User: A glutamate, flanked by an arginine and an isoleucine, sits on a strand of my target, the purine-binding chemotaxis protein CheW from Ectothiorhodospira. The binder facing it is a 123-residue nanobody.

Target sequence: MNLVKSHDTHQESGEDNADALSQYLSFQIKGESYAIGILSIREIIQYGRVTSVPMMPDFIHGVINLRGAVVPVIDLARRFGKSATQINRRTCVVLIELPNEGGENETQLLGLLVDTVNEVVDIPPEAVLPPPAFGSRIRSDFILGMGKLADDFIIVLNVPRILSRGDMEWVNQLDHSALKADAN

Starting nanobody: QVQLVESGGGLVQAGGSLRLSCAASGATFSDLSFTWFRQAPGKEREFVAAVSSDGGFTTYLPSVKGRFTISRDNAKNTVYLQMSSLKPEDTAVYYCGGNEYGSISLGPNPDYWGQGTQVTVSS

Computed backbone of the complex, before any changes:
């Protein structure tokens, strides 16, 4: 009983988050690698039971119940205009926190369905280069930048831009409806 | 409720090895995922390595990848961090963090913390 769950993080120095600002989770969508800054990531969950919700855009895979919270799950492959993610034992849901509309203290949890999670990589801010003007494999507004690795580049996603404001309104309505539909 | 107890820290010369242990009790061990964090003087706690509840996913801080190995032994209710090729910059207090429901925390916000064990790497 000497365990205490800590939820208060002290941030006194100006460099207390510097290493985390350079760290990204690498994952794959249809054989291509993408990255999201780890400060946006709350959890990684192995794919499990997901409740389908009818009449949603095809990039909305469904919802999951995470410790009582309803979390919408976005199929990133579909959002990128590709075929649906094929579910297997490596499939993961990467949980991210986004600021709520209006910028209050409220945050929105979203799950990103990905083919597999690779590793955490270090990409200093100066190694995140501007997105290419042409030749992007996905919409350019989804791209925060190109992360330079030793011998390669990785697409760093602009997580807030993956869903539009209208998409977020649909997601908020889903939160209430899906819980009612799934309640035995 | 859930207890996490780290052991295995100590003083070691650069290039040396240590194995940290995190013994867990008070919950079904196979339902927990585990993350090792470390905190160097004057720094925030940082993610070092994580292992999922079913053992199928592991991930590492880039600066320790290839030198550190996280593993779990469900029969002993213990998580290990095997540390090799240690460097002075690995000097820190190492903490075991645990999460219920099989999720892995990459930030310093797991459901449960151990008390930490000091690792000191001399040059």
């Amino acid at each position: 009983m000497n365990l205490v769950k800590s939820h208060d993080t002290h941030q006194e120095s100006g460099e207390d988050n510097a290493d985390a600002l350079s760290q990204y989770l690498s994952f794959q969508i249809k054989g291509e690698s993408y990255a999201i800054g780890i400060l946006s990531i709350r959890e990684i969950i192995q794919y499990g039971r997901v409740t389908s919700v009818p009449m949603m855009p095809d990039f909305i895979h469904g919802v999951i119940n995470l410790r009582g919270a309803v979390v919408p799950v976005i199929d990133l492959a579909r959002r990128f205009g590709k075929s649906a993610t094929q579910i297997n034992r490596r499939t993961c849901v990467v949980l991210i926190e986004l600021p709520n509309e209006g910028g209050e203290n409220e945050t929105q949890l979203l799950g990103l369905l990905v083919d597999t999670v690779n590793e955490v990589v270090d990409i200093p801010p100066e190694a995140v280069l501007p997105p290419p003007a042409f030749g992007s494999r996905i919409r350019s507004d989804f791209i925060l930048g190109m992360g330079k690795l030793a011998d390669d580049f990785i697409i760093v996603l602009n997580v807030p831009r993956i869903l539009s404001r209208g998409d977020m309104e649909w997601v908020n309505q889903l939160d209430h409806s899906a819980l009612k539909a799934d309640a035995n | 409720q859930v207890q996490l107890v780290e052991s295995g820290g100590g003083l070691v010369q650069a290039g040396g090895s240590l194995r940290l242990s995190c013994a867990a009790s008070g919950a079904t061990f196979s339902d927990l995922s585990f993350t090792w964090f470390r905190q160097a003087p004057g720094k925030e706690r940082e993610f070092v390595a994580a292992v999922s509840s079913d053992g199928g996913f592991t991930t590492y801080l880039p600066s320790v990848k290839g030198r550190f190995t996280i593993s779990r032994d469900n029969a002993k209710n213990t998580v290990y961090l095997q540390m090799s090729s240690l460097k002075p910059e690995d000097t820190a207090v190492y903490y075991c963090g645990g999460n219920e429901y099989g999720s892995i925390s990459l930030g310093p916000n797991p459901d449960y913390w151990g008390q930490g064990t000091q690792v000191t790497v001399s040059s």

How do they meet?

Expert: All structures and outcomes here come from computation, with no measured affinity behind them. Numbering runs sequentially along each chain, without an antibody scheme.

In the binder's CDR3, S103 hydrogen-bonds to that glutamate, target E43. Binder I104 pairs backbones with target I44, L106 rests against the same residue, and Y101 touches target L66. In CDR2, F57 lies against target I44 and V117, and T59 hydrogen-bonds to the backbone of target V120. In the framework, P62 covers target V120 to D122, and K65 forms a salt bridge with target E119.

User: Does the S103R mutant still hold onto the target as well as before?

Expert: Yes, and it is predicted to hold even better. The serine's hydrogen bond to target E43 becomes a salt bridge, and the longer side chain reaches target I45 and R67. Binder G102 also gains a backbone hydrogen bond with target Q46. These gains presumably outweigh having the positive charge of R67 nearby. This mutant becomes the running best.

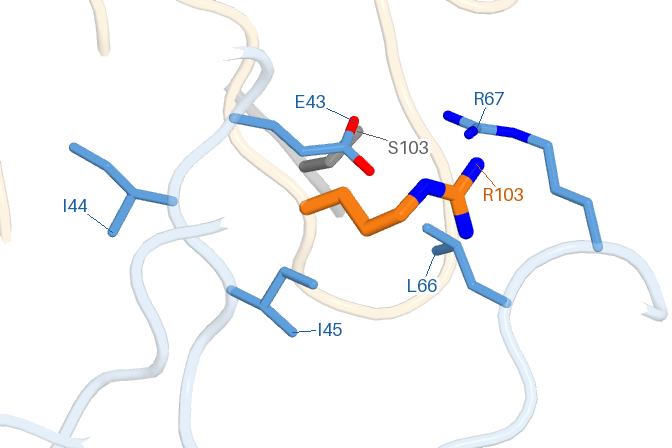
S103R is shown with the old side chain in gray, the new one in orange, and target E43, I44, I45, L66 and R67 in blue. Throughout, dashed lines are the polar contacts of just the one model drawn; the discussion ignores those that don't recur across predictions.

User: Does the mutant with G102N and L106I bind less well than the running best?

Expert: No, it is predicted to bind far better. Binder N102 keeps the backbone pairing with target Q46 and adds packing and a side-chain hydrogen bond to that residue's backbone. Binder I106 trades target L25 for I41, while retaining I38, I44 and its backbone bond with R42. Nearby, binder G107 pairs with the backbone of target I41, and N109 meets target R42.

The loop seems to fit the strand more fully, though neither mutation can take the credit alone. Both carry forward.

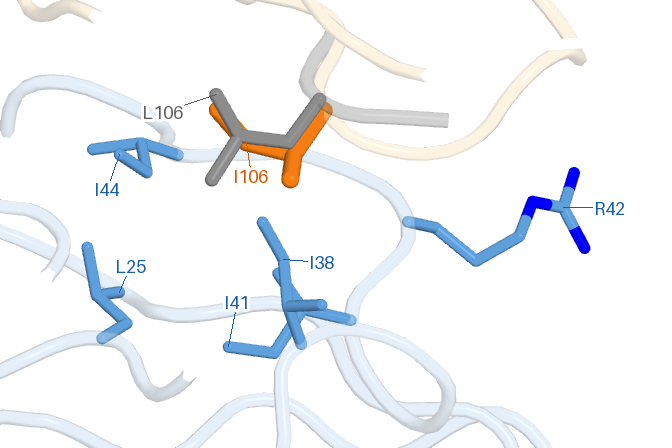
L106I is shown among target L25, I38, I41, R42 and I44.

User: Tighter or looser binding after N109W?

Expert: Neither, really, in the predictions. Tryptophan leans on target R42 as asparagine does, and the large ring finds no additional partner. The running best keeps N109.

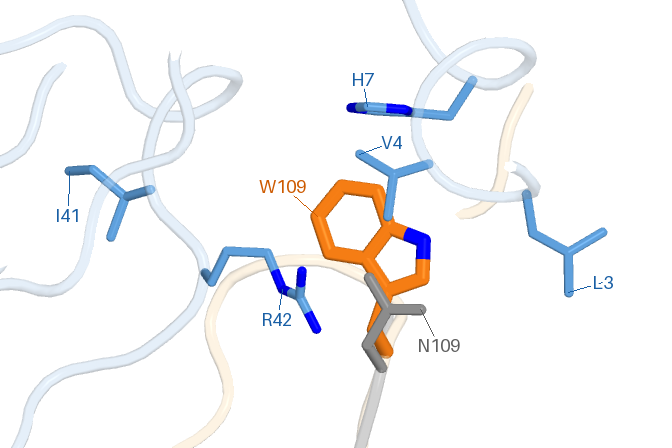
N109W appears with target L3, V4, H7, I41 and R42.

User: Quick sanity check on I106W: gain, loss, or wash?

Expert: A large predicted loss. Tryptophan still touches target I38, I41 and I44, and adds E43, but the backbone bond with R42 disappears. The nanobody shifts, and its P62 leaves target V120, V121 and D122 for D19. The ring is probably too bulky to fit while the backbones stay paired, so I106 stays.

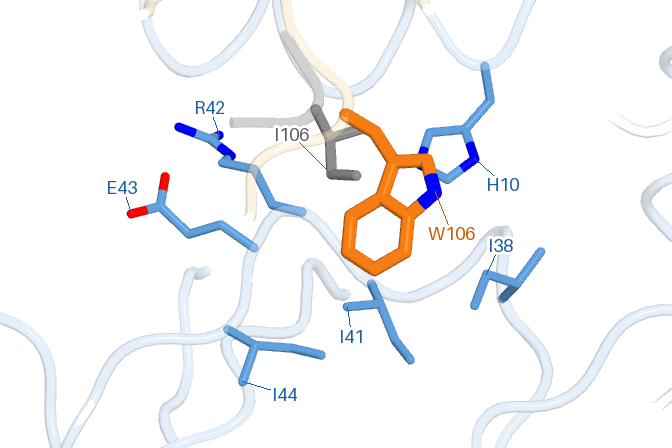
I106W is shown near target I38, I41, R42, E43 and I44, with the old binder laid onto the new pose.

User: With D111L, does the nanobody hold on as well as before?

Expert: Yes, and better, by the prediction. Binder D111 forms a salt bridge with target R67, whereas leucine simply packs against it. Binder R103 also picks up target L66, and I106 picks up target E43. An exposed salt bridge competes with water and can be worth little, which may be why packing serves better here. L111 joins the running best.

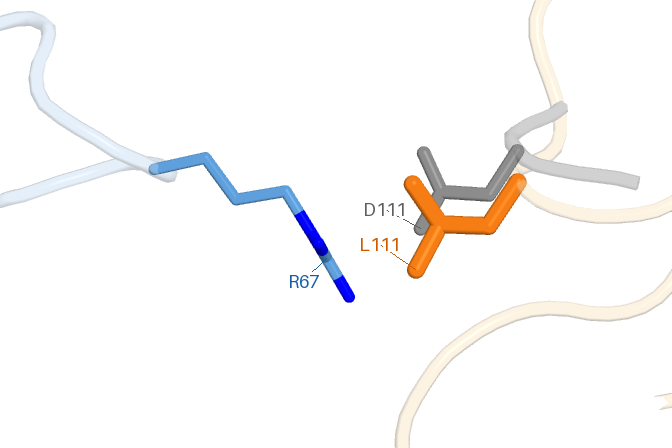
D111L is shown beside target R67.

User: Does the G107E mutant bind less well than the running best?

Expert: Yes, its computed binding is far weaker. Glycine pairs with the backbones of target I41 and R42. Glutamate keeps the R42 bond and adds a salt bridge there, but loses the I41 bond and approaches the negative charge of target E97. Binder N109 also lets go of target R42, and R103 of target I45. The loop may need glycine's small size or flexibility at this spot. G107 stays.

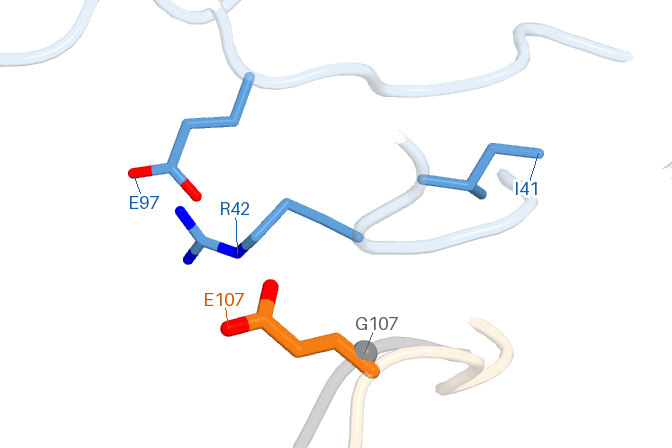
G107E appears with target I41, R42 and E97.

User: Is binding tighter or looser with G107I?

Expert: Much looser, as modelled. The mutant cannot be placed reliably on the target, so the fate of glycine's bonds to target I41 and R42 is unknown. A branched side chain restricts the backbone, which fits the idea that this position needs glycine. The mutation is dropped.

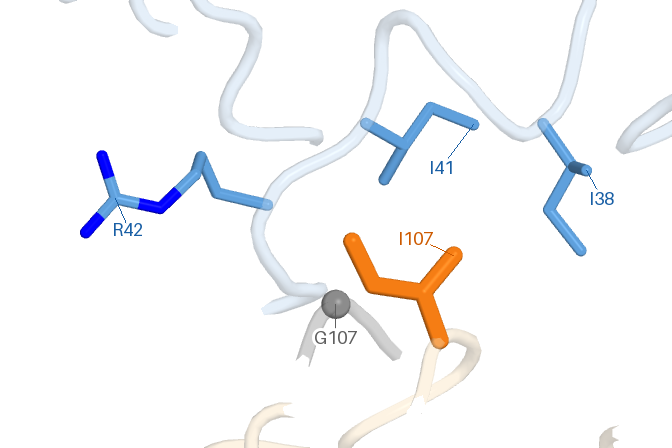
G107I is shown with target I38, I41 and R42.

User: Is I104Q a gain, a loss, or a wash?

Expert: A large loss in predicted binding. Binder I104 pairs with the backbone of target I44 and nestles against I44 and Q46. With glutamine, no dependable arrangement emerges. Its backbone could in principle make the same bond, so the missing hydrophobic, strand-favoring side chain is the likelier cause. I104 is kept.

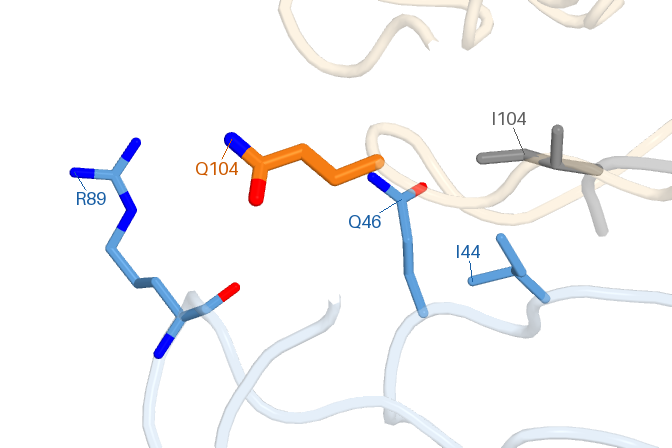
I104Q is laid onto the earlier design's pose beside target I44, Q46 and R89.

User: Does the I104E mutant keep its hold on the target?

Expert: No, it is expected to hold on far less well, and its position is too uncertain to read contacts from. Putting a charge where isoleucine covers target I44 would plausibly be costly, since the carboxylate would have to shed water. The running best is unchanged.

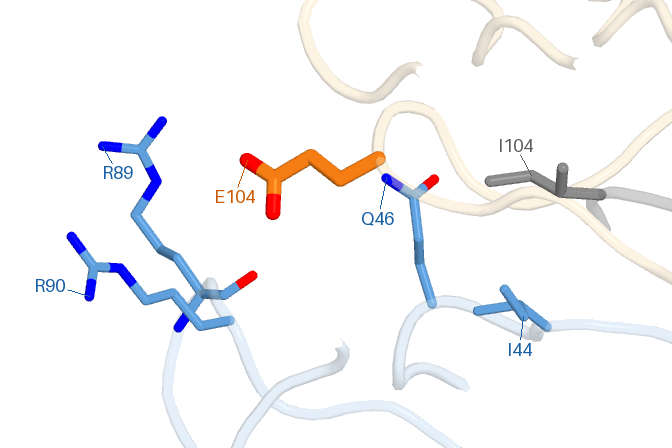
I104E is laid onto the earlier design's pose near target I44, Q46, R89 and R90.

User: Does combining T59D and Y112E weaken binding?

Expert: Yes, greatly, according to the prediction. In the running best, T59 only grazes target E119 and V120, and Y112 grazes target R67. D59 hydrogen-bonds to the V120 backbone but brings a negative charge beside E119, while E112 has no lasting contact. The binder shifts, its N102 loses the side-chain bond to target Q46, and its I104 stops packing against target I44. Repulsion may contribute, but the mutations' effects cannot be separated. Neither is kept.

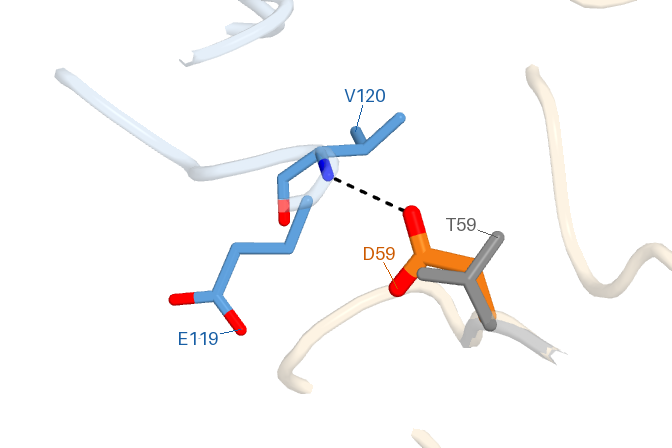
T59D is shown with target E119 and V120, with the old binder laid onto the new pose.

User: Tighter or looser after T59I?

Expert: Neither, as computed. Isoleucine sits more fully against target E119 and V120 than threonine does, while binder P62 loses touch with target Q23. The added packing brings no evident net benefit, and T59 stays.

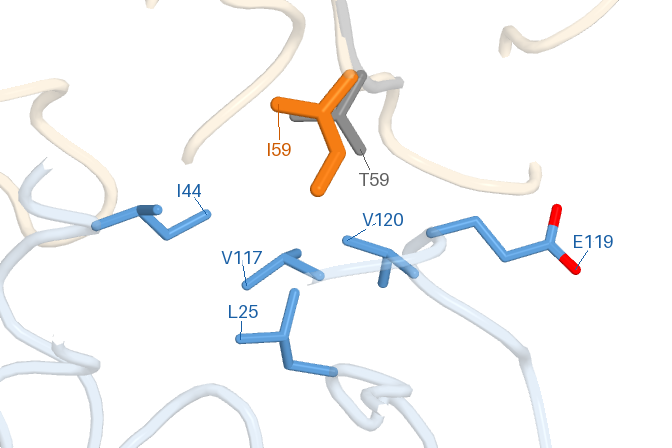
T59I appears among target L25, I44, V117, E119 and V120.

User: Quick check on N99Y: gain, loss, or wash?

Expert: A heavy predicted loss. Binder N99 hydrogen-bonds to target E43, and the tyrosine mutant has no trustworthy placement. The much larger ring may be unable to make that bond without crowding the loop. N99 is retained.

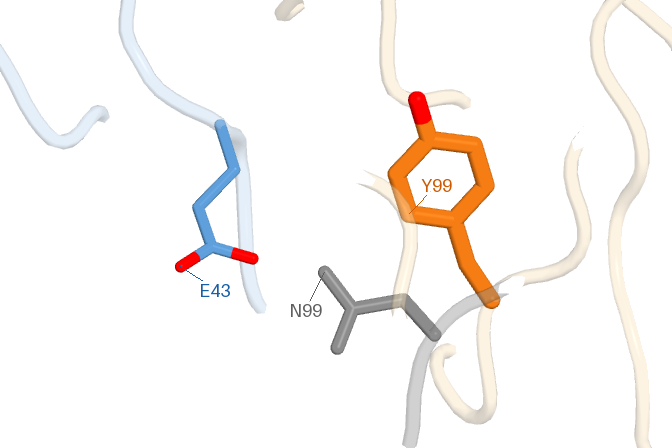
N99Y is shown beside target E43.

User: Does a mutant carrying S52T and I104H hold on as well as before?

Expert: No, its modelled hold is far weaker, and where it sits is unclear. In the running best, S52 only brushes target Q46, whereas I104 lies against target I44 and Q46. The other substitutions at binder position 104 make histidine the likelier culprit, but S52T may contribute too. Both are dropped.

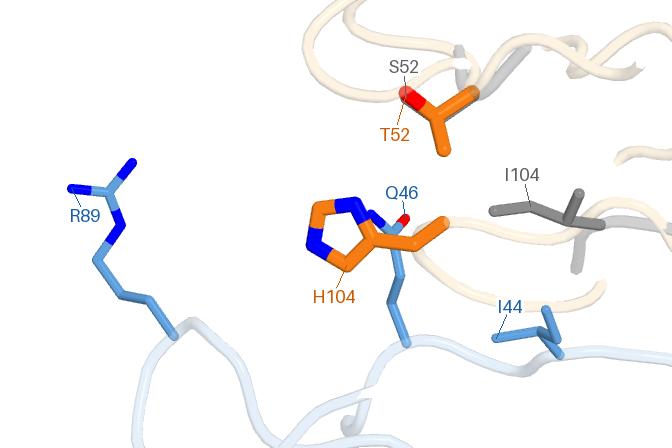
I104H and S52T are laid onto the earlier design's pose with target I44, Q46 and R89.

User: Does the R103N mutant bind less well than the running best?

Expert: Yes, it is predicted to bind less well. Asparagine still touches target I45, but offers E43 a hydrogen bond in place of the salt bridge and no longer reaches L66. Its neighbors suffer too: binder N102 loses its side-chain bond to target Q46, I104 its packing against target I44, and I106 its contact with target E43. Arginine's charge and reach both seem useful, and it stays.

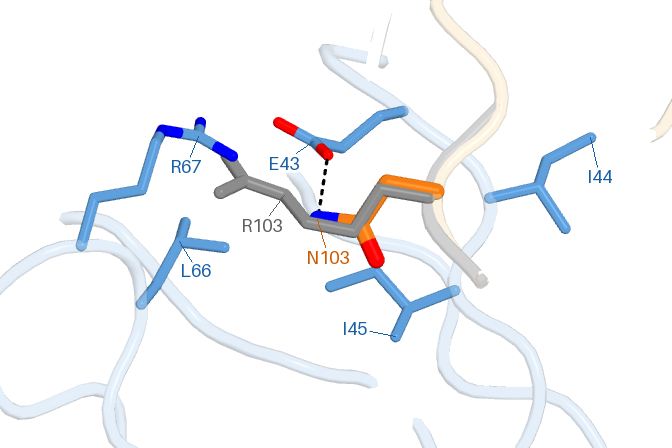
R103N appears with target E43, I44, I45, L66 and R67.

User: And R103L, tighter or looser?

Expert: Far looser in the prediction, with no reliable complex to inspect. Arginine, serine and asparagine can all form polar bonds with target E43, and leucine's side chain cannot. Covering that carboxylate without offering it a partner is a plausible cause. R103 remains.

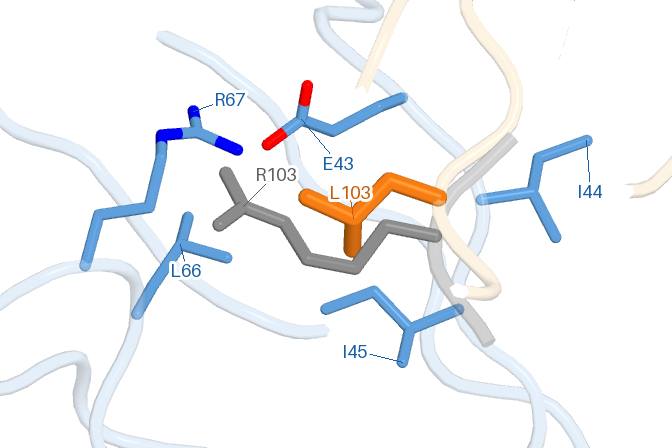
R103L is shown among target E43, I44, I45, L66 and R67.

User: Gain, loss, or wash for F57H?

Expert: A predicted loss. Phenylalanine lies against target I44 and V117, while histidine makes no consistent contact, and binder I104 also loses its packing against I44. The smaller, more polar ring probably suits this hydrophobic patch less well. The running best keeps F57.

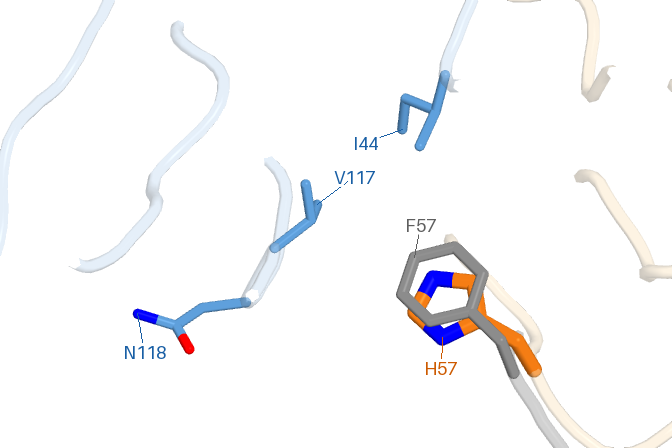
F57H appears with target I44, V117 and N118.

User: With N102T and S105Y together, does the nanobody hold on as well as before?

Expert: No, it is computed to hold on far less well. Binder N102 bonds to target Q46 through both backbone and side chain, while S105 only skims target R42 and E43. The mutant settles into no convincing position, so its contacts cannot explain the result. A lost asparagine bond and crowding by tyrosine are both possible. Neither mutation carries forward.

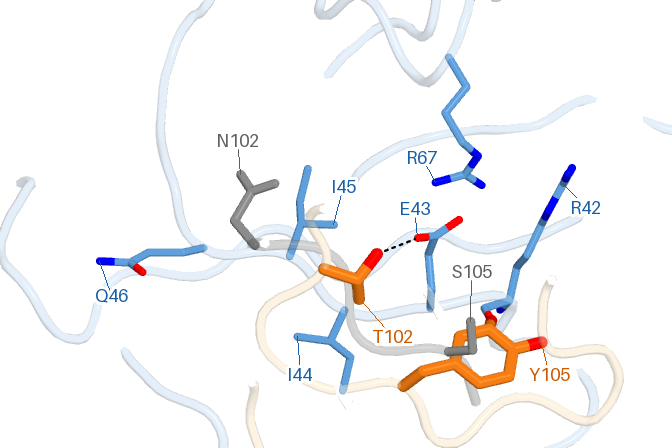
N102T and S105Y are shown with target R42, E43, I44, I45, Q46 and R67.

User: Does the mutant with T59A and N109H bind less well than the running best?

Expert: No, it is expected to bind about as well. Alanine gives up threonine's faint contact with target E119 and V120. Histidine still rests on target R42, though without asparagine's hydrogen bond. Together with T59I and N109W, this suggests some tolerance at both positions. The running best stays as it is.

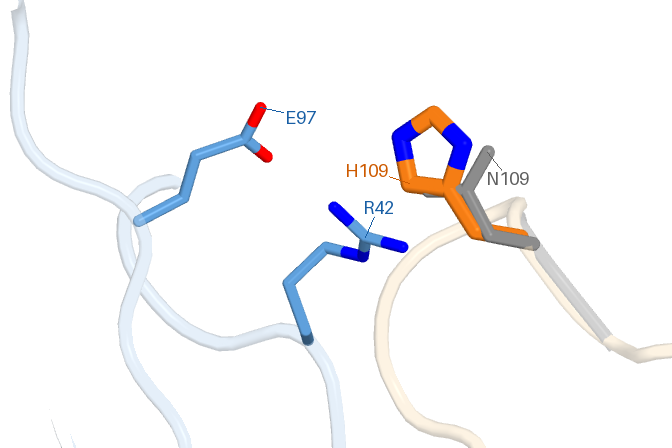
N109H appears beside target R42 and E97.

User: Which design is best overall?

Expert: The one carrying G102N, S103R, L106I and D111L. It is predicted to bind far better than the starting nanobody, and its interface is modelled with confidence.

Final sequence: QVQLVESGGGLVQAGGSLRLSCAASGATFSDLSFTWFRQAPGKEREFVAAVSSDGGFTTYLPSVKGRFTISRDNAKNTVYLQMSSLKPEDTAVYYCGGNEYNRISIGPNPLYWGQGTQVTVSS

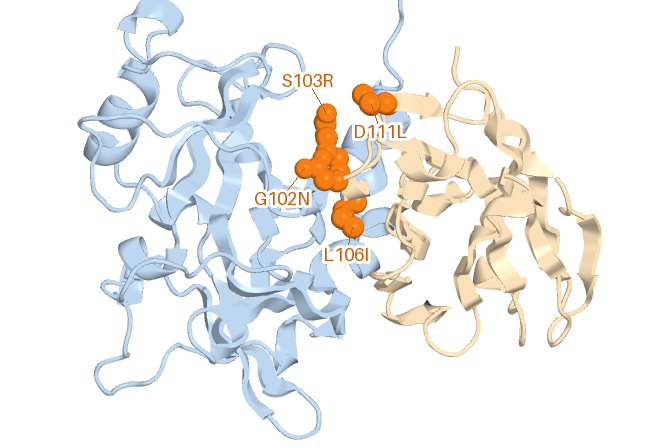
The whole final complex has the target in pale blue, the binder in pale orange, and the side chains that differ from the start as orange spheres.

User: What does this target want from a binder?

Expert: The predictions favor a CDR3 that runs along target I41 to Q46, pairing backbones through binder positions 102, 104, 106 and 107. That stretch does best with isoleucine at 104, glycine at 107, and the combination of N102 and I106. Target E43 appears to want polar partners, supplied by binder N99 and the long, positive R103. Against target R67, leucine at binder position 111 is preferred to aspartate.

Outside CDR3, the hydrophobic ring of binder F57 suits target I44 and V117. Framework P62 and K65 contact the target strand from E119 to D122, though no mutant tests them. Binder positions 59 and 109 accept some changes without predicted gain.

On the binder, the predictions argue against polar or charged residues at 104, tryptophan at 106, replacing glycine at 107, tyrosine at 99, histidine at 57, and shorter or nonpolar side chains at 103. They also disfavor acids at 59 and 112 together, and N102T combined with S105Y. Extra bulk or a new salt bridge looks like a poor trade when it costs backbone pairing with the target.